# Designing a nanobody against an ASCH domain-containing protein

Target, an ASCH domain-containing protein: MPILGFTVFKNEILNGEKRQTIRKARKIPIKVGDTLYLHWKLRTKQCELLKVVKCTEAIRLRYSDFCDDEDIARRDGFENAVQMKEWFEKRYAPKPDDLFDVIRW

Starting nanobody, numbered sequentially along its chain: QVQLVESGGGLVQAGGSLRLSCAASGITDDIGRLGWYRQAPGKERELVAGITTVRGDTYYADSVKGRFTISRDNAKNTVYLQMNSLKPEDTAVYYCAAGGYFRGQVDYWGQGTQVTVSS

Folding the sequences together gives this model.
């Protein structure tokens, strides 16, 4: 039962405007039909369950496959692909072939 | 404390050029972008140009592409907006801005500098 933590987009998750997240590839992949538990500020005193949803898409991609994709960036909540790339480079310093999962609900 | 101070605004004839400067201080690691927004009377504030803080990549609103250039002084925290081929519709208050990586995440604004383009 996958738990997905968020520190940004609380209201957008609650009102259905945000329906995608990108995560490093899991050892046990999230699959279409999985029940997803969307949590606010995981591992803090403010932690709360925001939503329980069904996974509608799960796409495993290399970083190089998505880092310039404007649609993926926009769906994830970035200003554009340039800002998404900046964020991923700072956080992960990913190699082009590093695997990520695009998870939608 | 992030502080943003704009300069370089003024009155210019259509077809002319102007360079805006933004002296930025107190930039922290959670700031992913610096940029320029503008607001014309009766309109919402809109993005003009942005530059990322680590890689220095740039992006522009469609209405200014090919006419405006954002750049950053490599030595210090000064951001420039070179505005060429100015049009009356570019008339607005221009704001330097700093924020994170996500849409609508602008945490700091300058006081604004007026740009007026006359025909």
């Amino acid at each position: 039962m996958p738990i997905l933590g968020f520190t940004v987009f609380k209201n957008e998750i609650l009102n259905g405007e945000k329906r995608q997240t990108i995560r490093k590839a899991r050892k046990i992949p999230i699959k279409v039909g999985d029940t997803l538990y969307l949590h606010w500020k995981l591992r803090t005193k403010q932690c709360e369950l925001l939503k329980v949803v069904k996974c509608t898409e799960a796409i495993r991609l290399r970083y190089s496959d998505f880092c310039d994709d404007e649609d993926i960036a926009r769906r994830d909540g970035f200003e554009n692909a340039v800002q998404m790339k900046e964020w991923f480079e700072k956080r992960y310093a990913p190699k082009p072939d590093d695997l990520f999962d695009v998870i939608r609900w | 404390q992030v502080q943003l101070v704009e300069s370089g605004g003024g009155l210019v004839q259509a077809g002319g050029s102007l360079r805006l400067s933004c002296a930025a201080s107190g930039i922290t690691d959670d700031i992913g972008r610096l940029g320029w927004y503008r607001q014309a009377p009766g309109k919402e504030r809109e993005l003009v140009a942005g530059i990322t803080t680590v890689r220095g990549d740039t992006y522009y609103a469609d209405s200014v592409k090919g006419r405006f250039t954002i750049s950053r002084d490599n030595a210090k925290n000064t951001v420039y907006l070179q505005m060429n081929s100015l049009k009356p519709e570019d008339t607005a208050v221009y704001y330097c801005a700093a924020g994170g990586y996500f849409r609508g995440q602008v945490d700091y604004w300058g006081q604004g500098t007026q740009v007026t383009v006359s025909s």

All structures and binding outcomes here were predicted computationally rather than measured.

## Y101M

Following Y101M, the binder was predicted to bind far more weakly than the starting baseline. In CDR3, Tyr101 had rested against the target's Phe78, Glu86 and Trp87, whereas the methionine design could not be placed reliably. A flexible chain may have substituted poorly for a flat ring among aromatic neighbours.

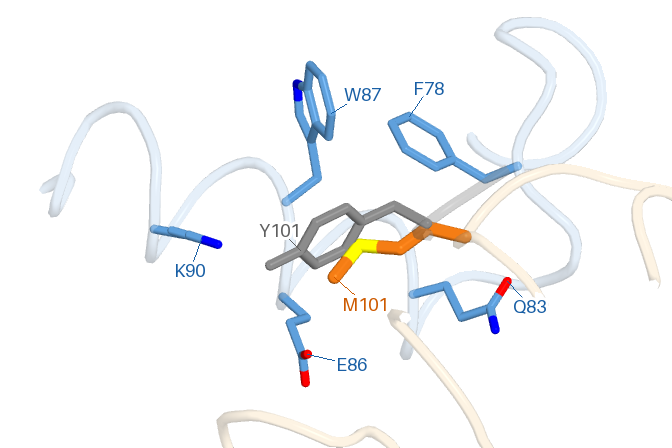
Y101M near target Phe78, Glu86 and Trp87, with the old side chain gray, the new one orange and target residues blue. In every panel, a dashed line is a polar contact in that particular model; only those that persist from model to model count as bonds in the text.

## Y101W/F102Y/R103L

Y101W/F102Y/R103L was expected to bind far less avidly than the baseline, and had no dependable pose. The binder's Phe102 had nestled against target Val8, Phe9, Gly77, Phe78 and Trp87, while Arg103 had hydrogen-bonded to the backbone of target Arg74, Gly77 and Phe78. A larger ring, an added hydroxyl or the lost arginine could each have been responsible.

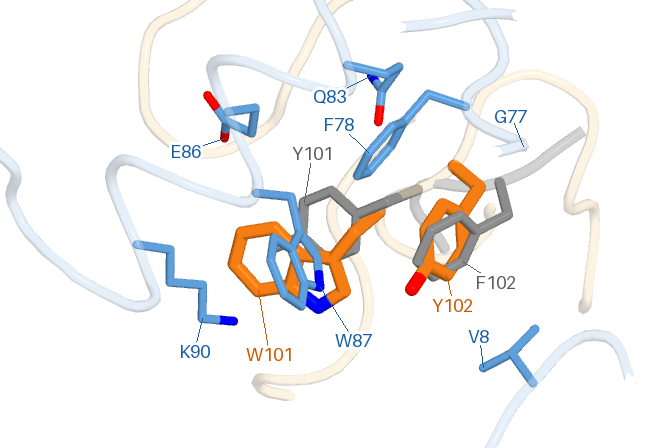
Y101W and F102Y laid onto the earlier pose, near target Val8, Phe78 and Trp87.

## F102I/R103W

For F102I/R103W, the computed call was far worse, with no clear binding position. Branched isoleucine may have fitted the binder's Phe102 site poorly, or rigid tryptophan may not have suited the target loop beside Arg103.

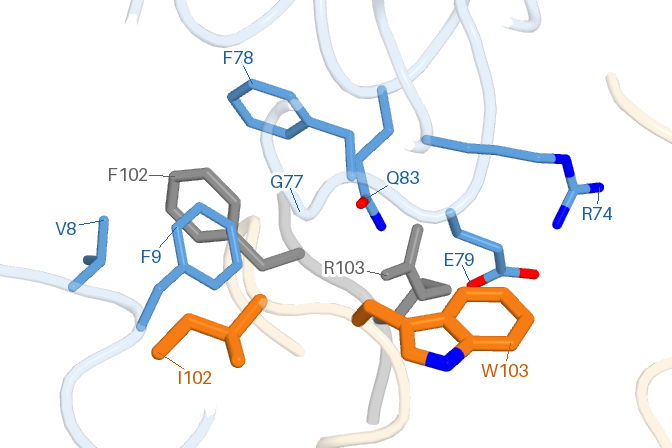
F102I and R103W near target Val8, Phe9, Arg74 and Phe78.

## D57V/Y101F

D57V/Y101F improved predicted binding and became the baseline. In CDR2, Val57 touched target Val82 as Asp57 had, now pairing two nonpolar side chains. The binder's Phe101 kept the tyrosine's contacts, and added packing on target Gln83 and a backbone hydrogen bond with Glu79. Binder Arg55 also gained a salt bridge to target Glu89. Both replacements removed polar groups beside hydrophobic surface, but their contributions could not be separated.

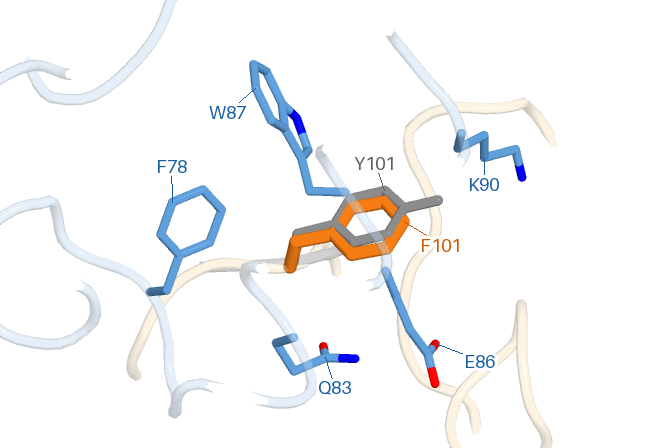
Y101F near target Phe78, Gln83, Glu86 and Trp87.

## R55N/F102W

As a result of R55N/F102W, predicted affinity fell sharply, and the model found no convincing complex. Asparagine lacked the charge behind the salt bridge from binder Arg55 to target Glu89. Tryptophan may also have been too bulky for the site that held binder Phe102.

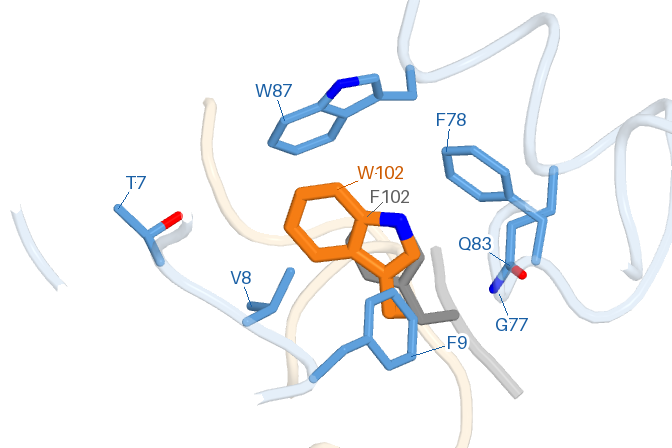
F102W near target Val8, Phe9, Phe78 and Trp87.

## R55D/R103P

Carrying R55D/R103P, the binder was predicted to bind far worse than the baseline, with no settled pose. Aspartate put a negative charge where binder Arg55 had met target Glu86 and Glu89, plausibly causing repulsion. Proline could not donate the hydrogen bonds that binder Arg103 had made to the target's backbone.

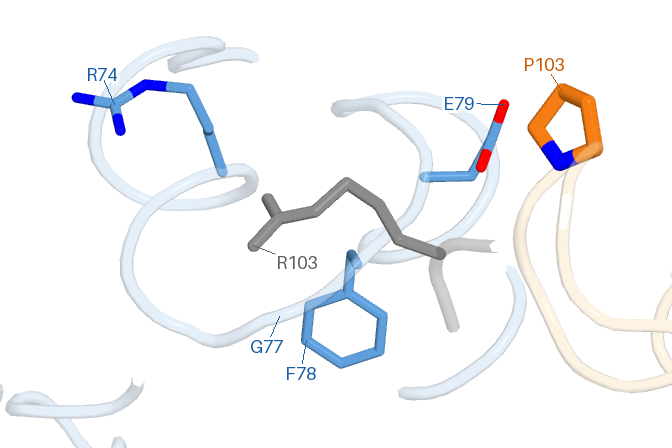
R103P laid onto the earlier pose, near target Arg74, Gly77, Phe78 and Glu79.

## T52S/V54M

After T52S/V54M, modelled binding was weaker. In CDR2, Ser52 kept threonine's hydrogen bond to target Glu86 but lost its packing there. Binder Met54 retained valine's contacts with Glu86 and also reached target Glu89 and Lys90, while binder Asp29 stopped packing on Lys90. The extra reach apparently did not offset what was lost.

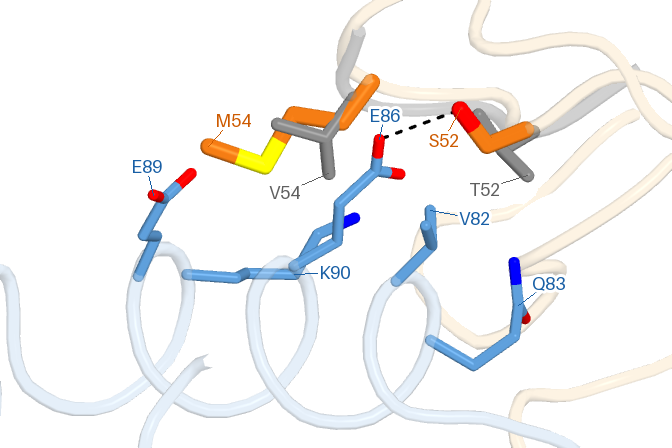
T52S and V54M near target Glu86, Glu89 and Lys90.

## I31E/T52L

The I31E/T52L design was likely to bind far less avidly than the baseline, and its placement was uncertain. In CDR1, Ile31 had made no lasting target contact, though a charge there could have disturbed the loop. Leucine at binder position 52 removed the hydroxyl that had bonded to target Glu86, another plausible cause.

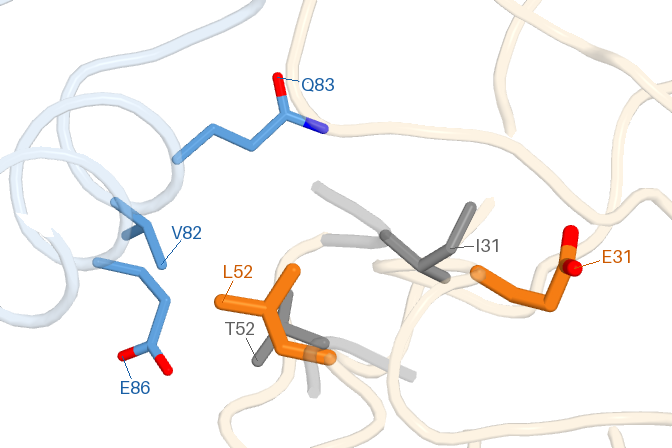
I31E and T52L near target Val82, Gln83 and Glu86.

## R33Q

The prediction for R33Q was better, and it became the baseline. Binder Arg33 had formed a salt bridge with target Glu79; the shorter, neutral Gln33 hydrogen-bonded to target Gln83 instead. In CDR2, Thr52 shifted its packing from target Glu86 to Gln83, and Arg55 came against Val82 and Lys85. Giving up the salt bridge may have let the binder sit more comfortably along this helix.

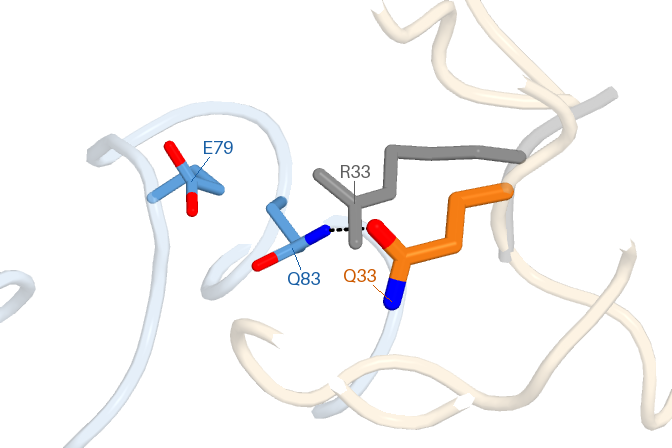
R33Q near target Glu79 and Gln83.

## Q33R/R103P/G104K

Q33R/R103P/G104K greatly reduced predicted binding. The binder's restored Arg33 only grazed target Gln83. In CDR3, Pro103 lay against target Phe9, Gly77, Phe78 and Glu79 without arginine's hydrogen bonds, and Lys104, like the glycine before it, found no steady partner. Binder Arg55 also lost its salt bridge to target Glu89. These polar losses may have contributed.

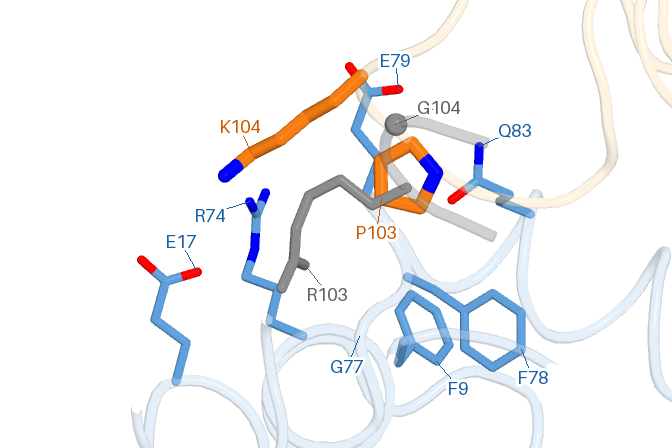
R103P and G104K near target Phe9, Gly77, Phe78 and Glu79.

## Y59D

With Y59D, computed affinity held about level, and the baseline was kept. In CDR2, Tyr59 had leaned on target Glu79, while Asp59 made no persistent contact. Binder Gln33 lost its hydrogen bond, but binder Gly32 and Thr53 gained backbone bonds to target Gln83 and Glu86, respectively. The tyrosine therefore seemed dispensable.

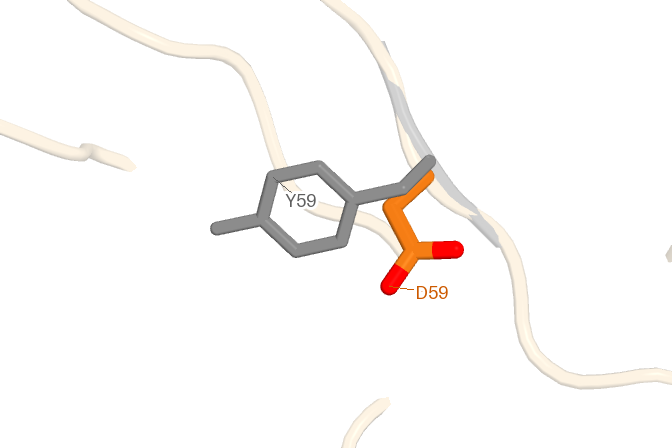
Y59D, with the old binder laid onto the new pose and no target residue close enough to draw.

## R103P/G104K

Carrying R103P/G104K, the binder was expected to bind far worse than the baseline, and no reliable pose emerged. Keeping the binder's Gln33 was thus not enough to accommodate this pair. Exchanging flexible glycine for lysine, next to a rigid proline, may have changed the shape of CDR3.

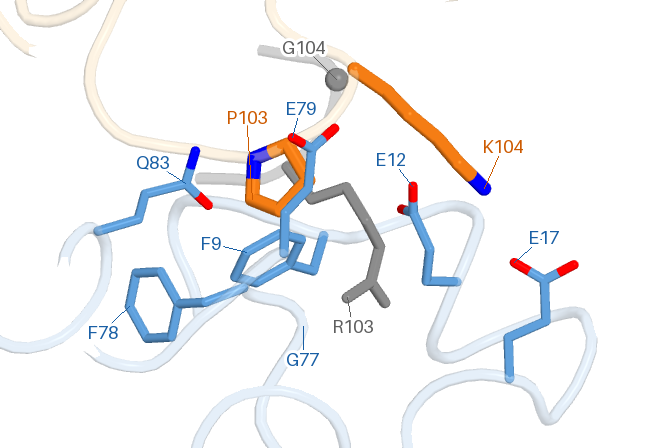
R103P and G104K near target Phe9, Gly77, Phe78 and Glu79.

## R103P

Following R103P alone, predicted binding was far weaker, again without a trustworthy pose. Binder Arg103 had bonded to the backbone of target Arg74, Gly77 and Phe78. Proline has neither a backbone NH nor a side-chain donor, and in this version of the loop nothing appeared to compensate.

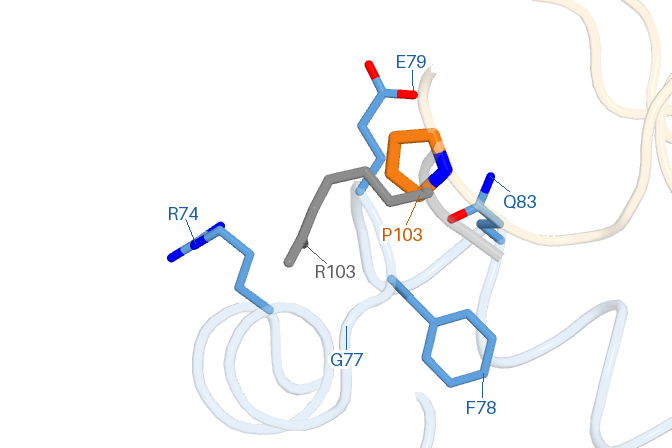
R103P near target Arg74, Gly77, Phe78 and Glu79.

## R103P/G104K/V106T

R103P/G104K/V106T was predicted to bind more avidly than the baseline, and took its place. The binder's Pro103 traded arginine's hydrogen bonds for packing against target Phe9, Phe78, Glu79 and Gln83, and Lys104 just brushed Glu79. Binder Val54 reached target Lys90 and Arg55 bonded to the backbone of Val82, although binder Gln33 lost its hydrogen bond.

Only V106T separated this design from R103P/G104K, yet neither valine nor threonine there touched the target steadily. The contacts did not explain the reversal; an effect on loop shape was one possibility.

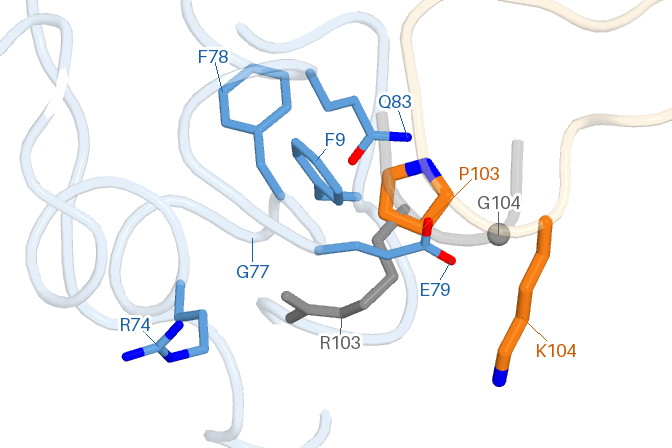
R103P and G104K near target Phe9, Phe78, Glu79 and Gln83.

## R55K/P103N

For R55K/P103N, the modelled verdict was far worse. Binder Lys55 formed a salt bridge with target Glu89, but lost arginine's bridge to Glu86 and its bond to the Val82 backbone. Binder Asn103 made a backbone hydrogen bond with target Gly77 but lacked proline's packing on Phe9 and Gln83. Either loss could have mattered, and a new salt bridge from binder Lys104 to target Glu17 did not make up the difference.

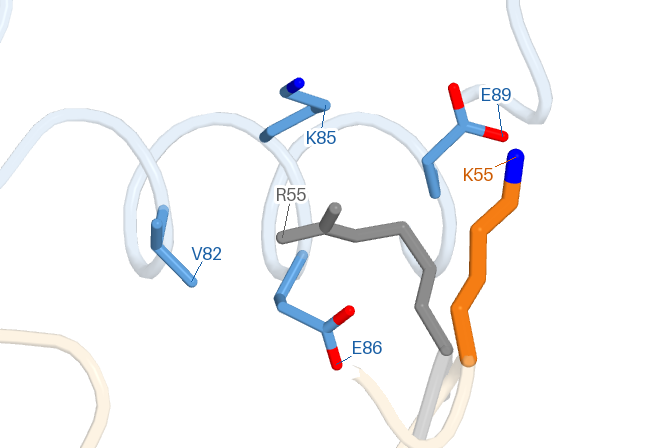
R55K near target Val82, Lys85, Glu86 and Glu89.

## F101S/Q105Y

F101S/Q105Y cut predicted binding severely and left the pose unresolved. Serine removed the binder ring that had lain against target Glu86, Trp87 and Lys90, a plausible cause given the Y101M result. Binder Gln105 had only skimmed target Val8, but the bulkier tyrosine could also have interfered.

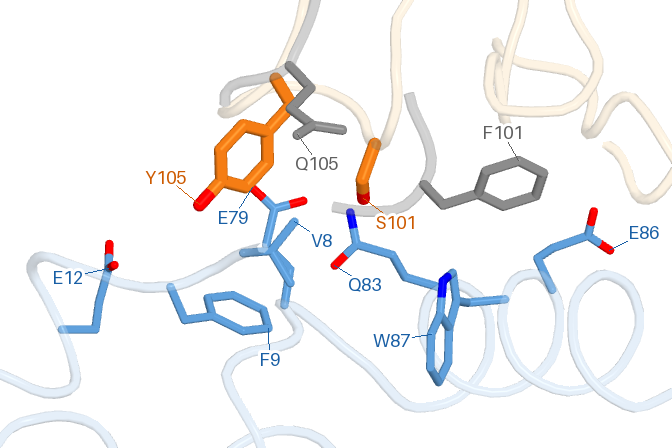
F101S and Q105Y laid onto the earlier pose, near target Val8, Glu86 and Trp87.

## The final design

The best design carried R33Q/D57V/Y101F/R103P/G104K/V106T. It was predicted to bind far better than the starting nanobody, with a confidently modelled interface.

Final sequence: QVQLVESGGGLVQAGGSLRLSCAASGITDDIGQLGWYRQAPGKERELVAGITTVRGVTYYADSVKGRFTISRDNAKNTVYLQMNSLKPEDTAVYYCAAGGFFPKQTDYWGQGTQVTVSS

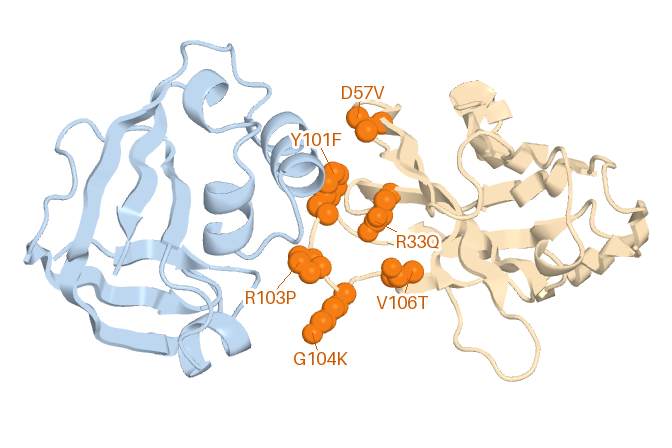
The final complex, with the target pale blue, the binder pale orange and side chains that differ from the start as orange spheres.

## What this target wants from a binder

The predictions favored phenylalanines at binder positions 101 and 102, the first against target Glu86, Trp87 and Lys90, the second against Val8, Phe9, Phe78 and Trp87. Designs that gave up the ring at 101 or changed Phe102 fared badly, though most carried other replacements too.

Along the target helix, they favored binder Thr52 and Val54 bonding to Glu86, long, positive Arg55 beside Glu86 and Glu89, nonpolar Val57 on Val82, and acidic Asp29 paired with Lys90. Glutamine outperformed arginine at binder position 33, and position 59 tolerated losing its ring. Designs that replaced Thr52 or Arg55, always alongside another change, were predicted to bind worse, even with serine or lysine.

Binder position 103 depended on its neighbours. The predictions supported either arginine bonding to the target loop's backbone, or proline packing on Phe9 and Phe78 when accompanied by Lys104 and Thr106. They argued against introducing that proline alone or with only the lysine.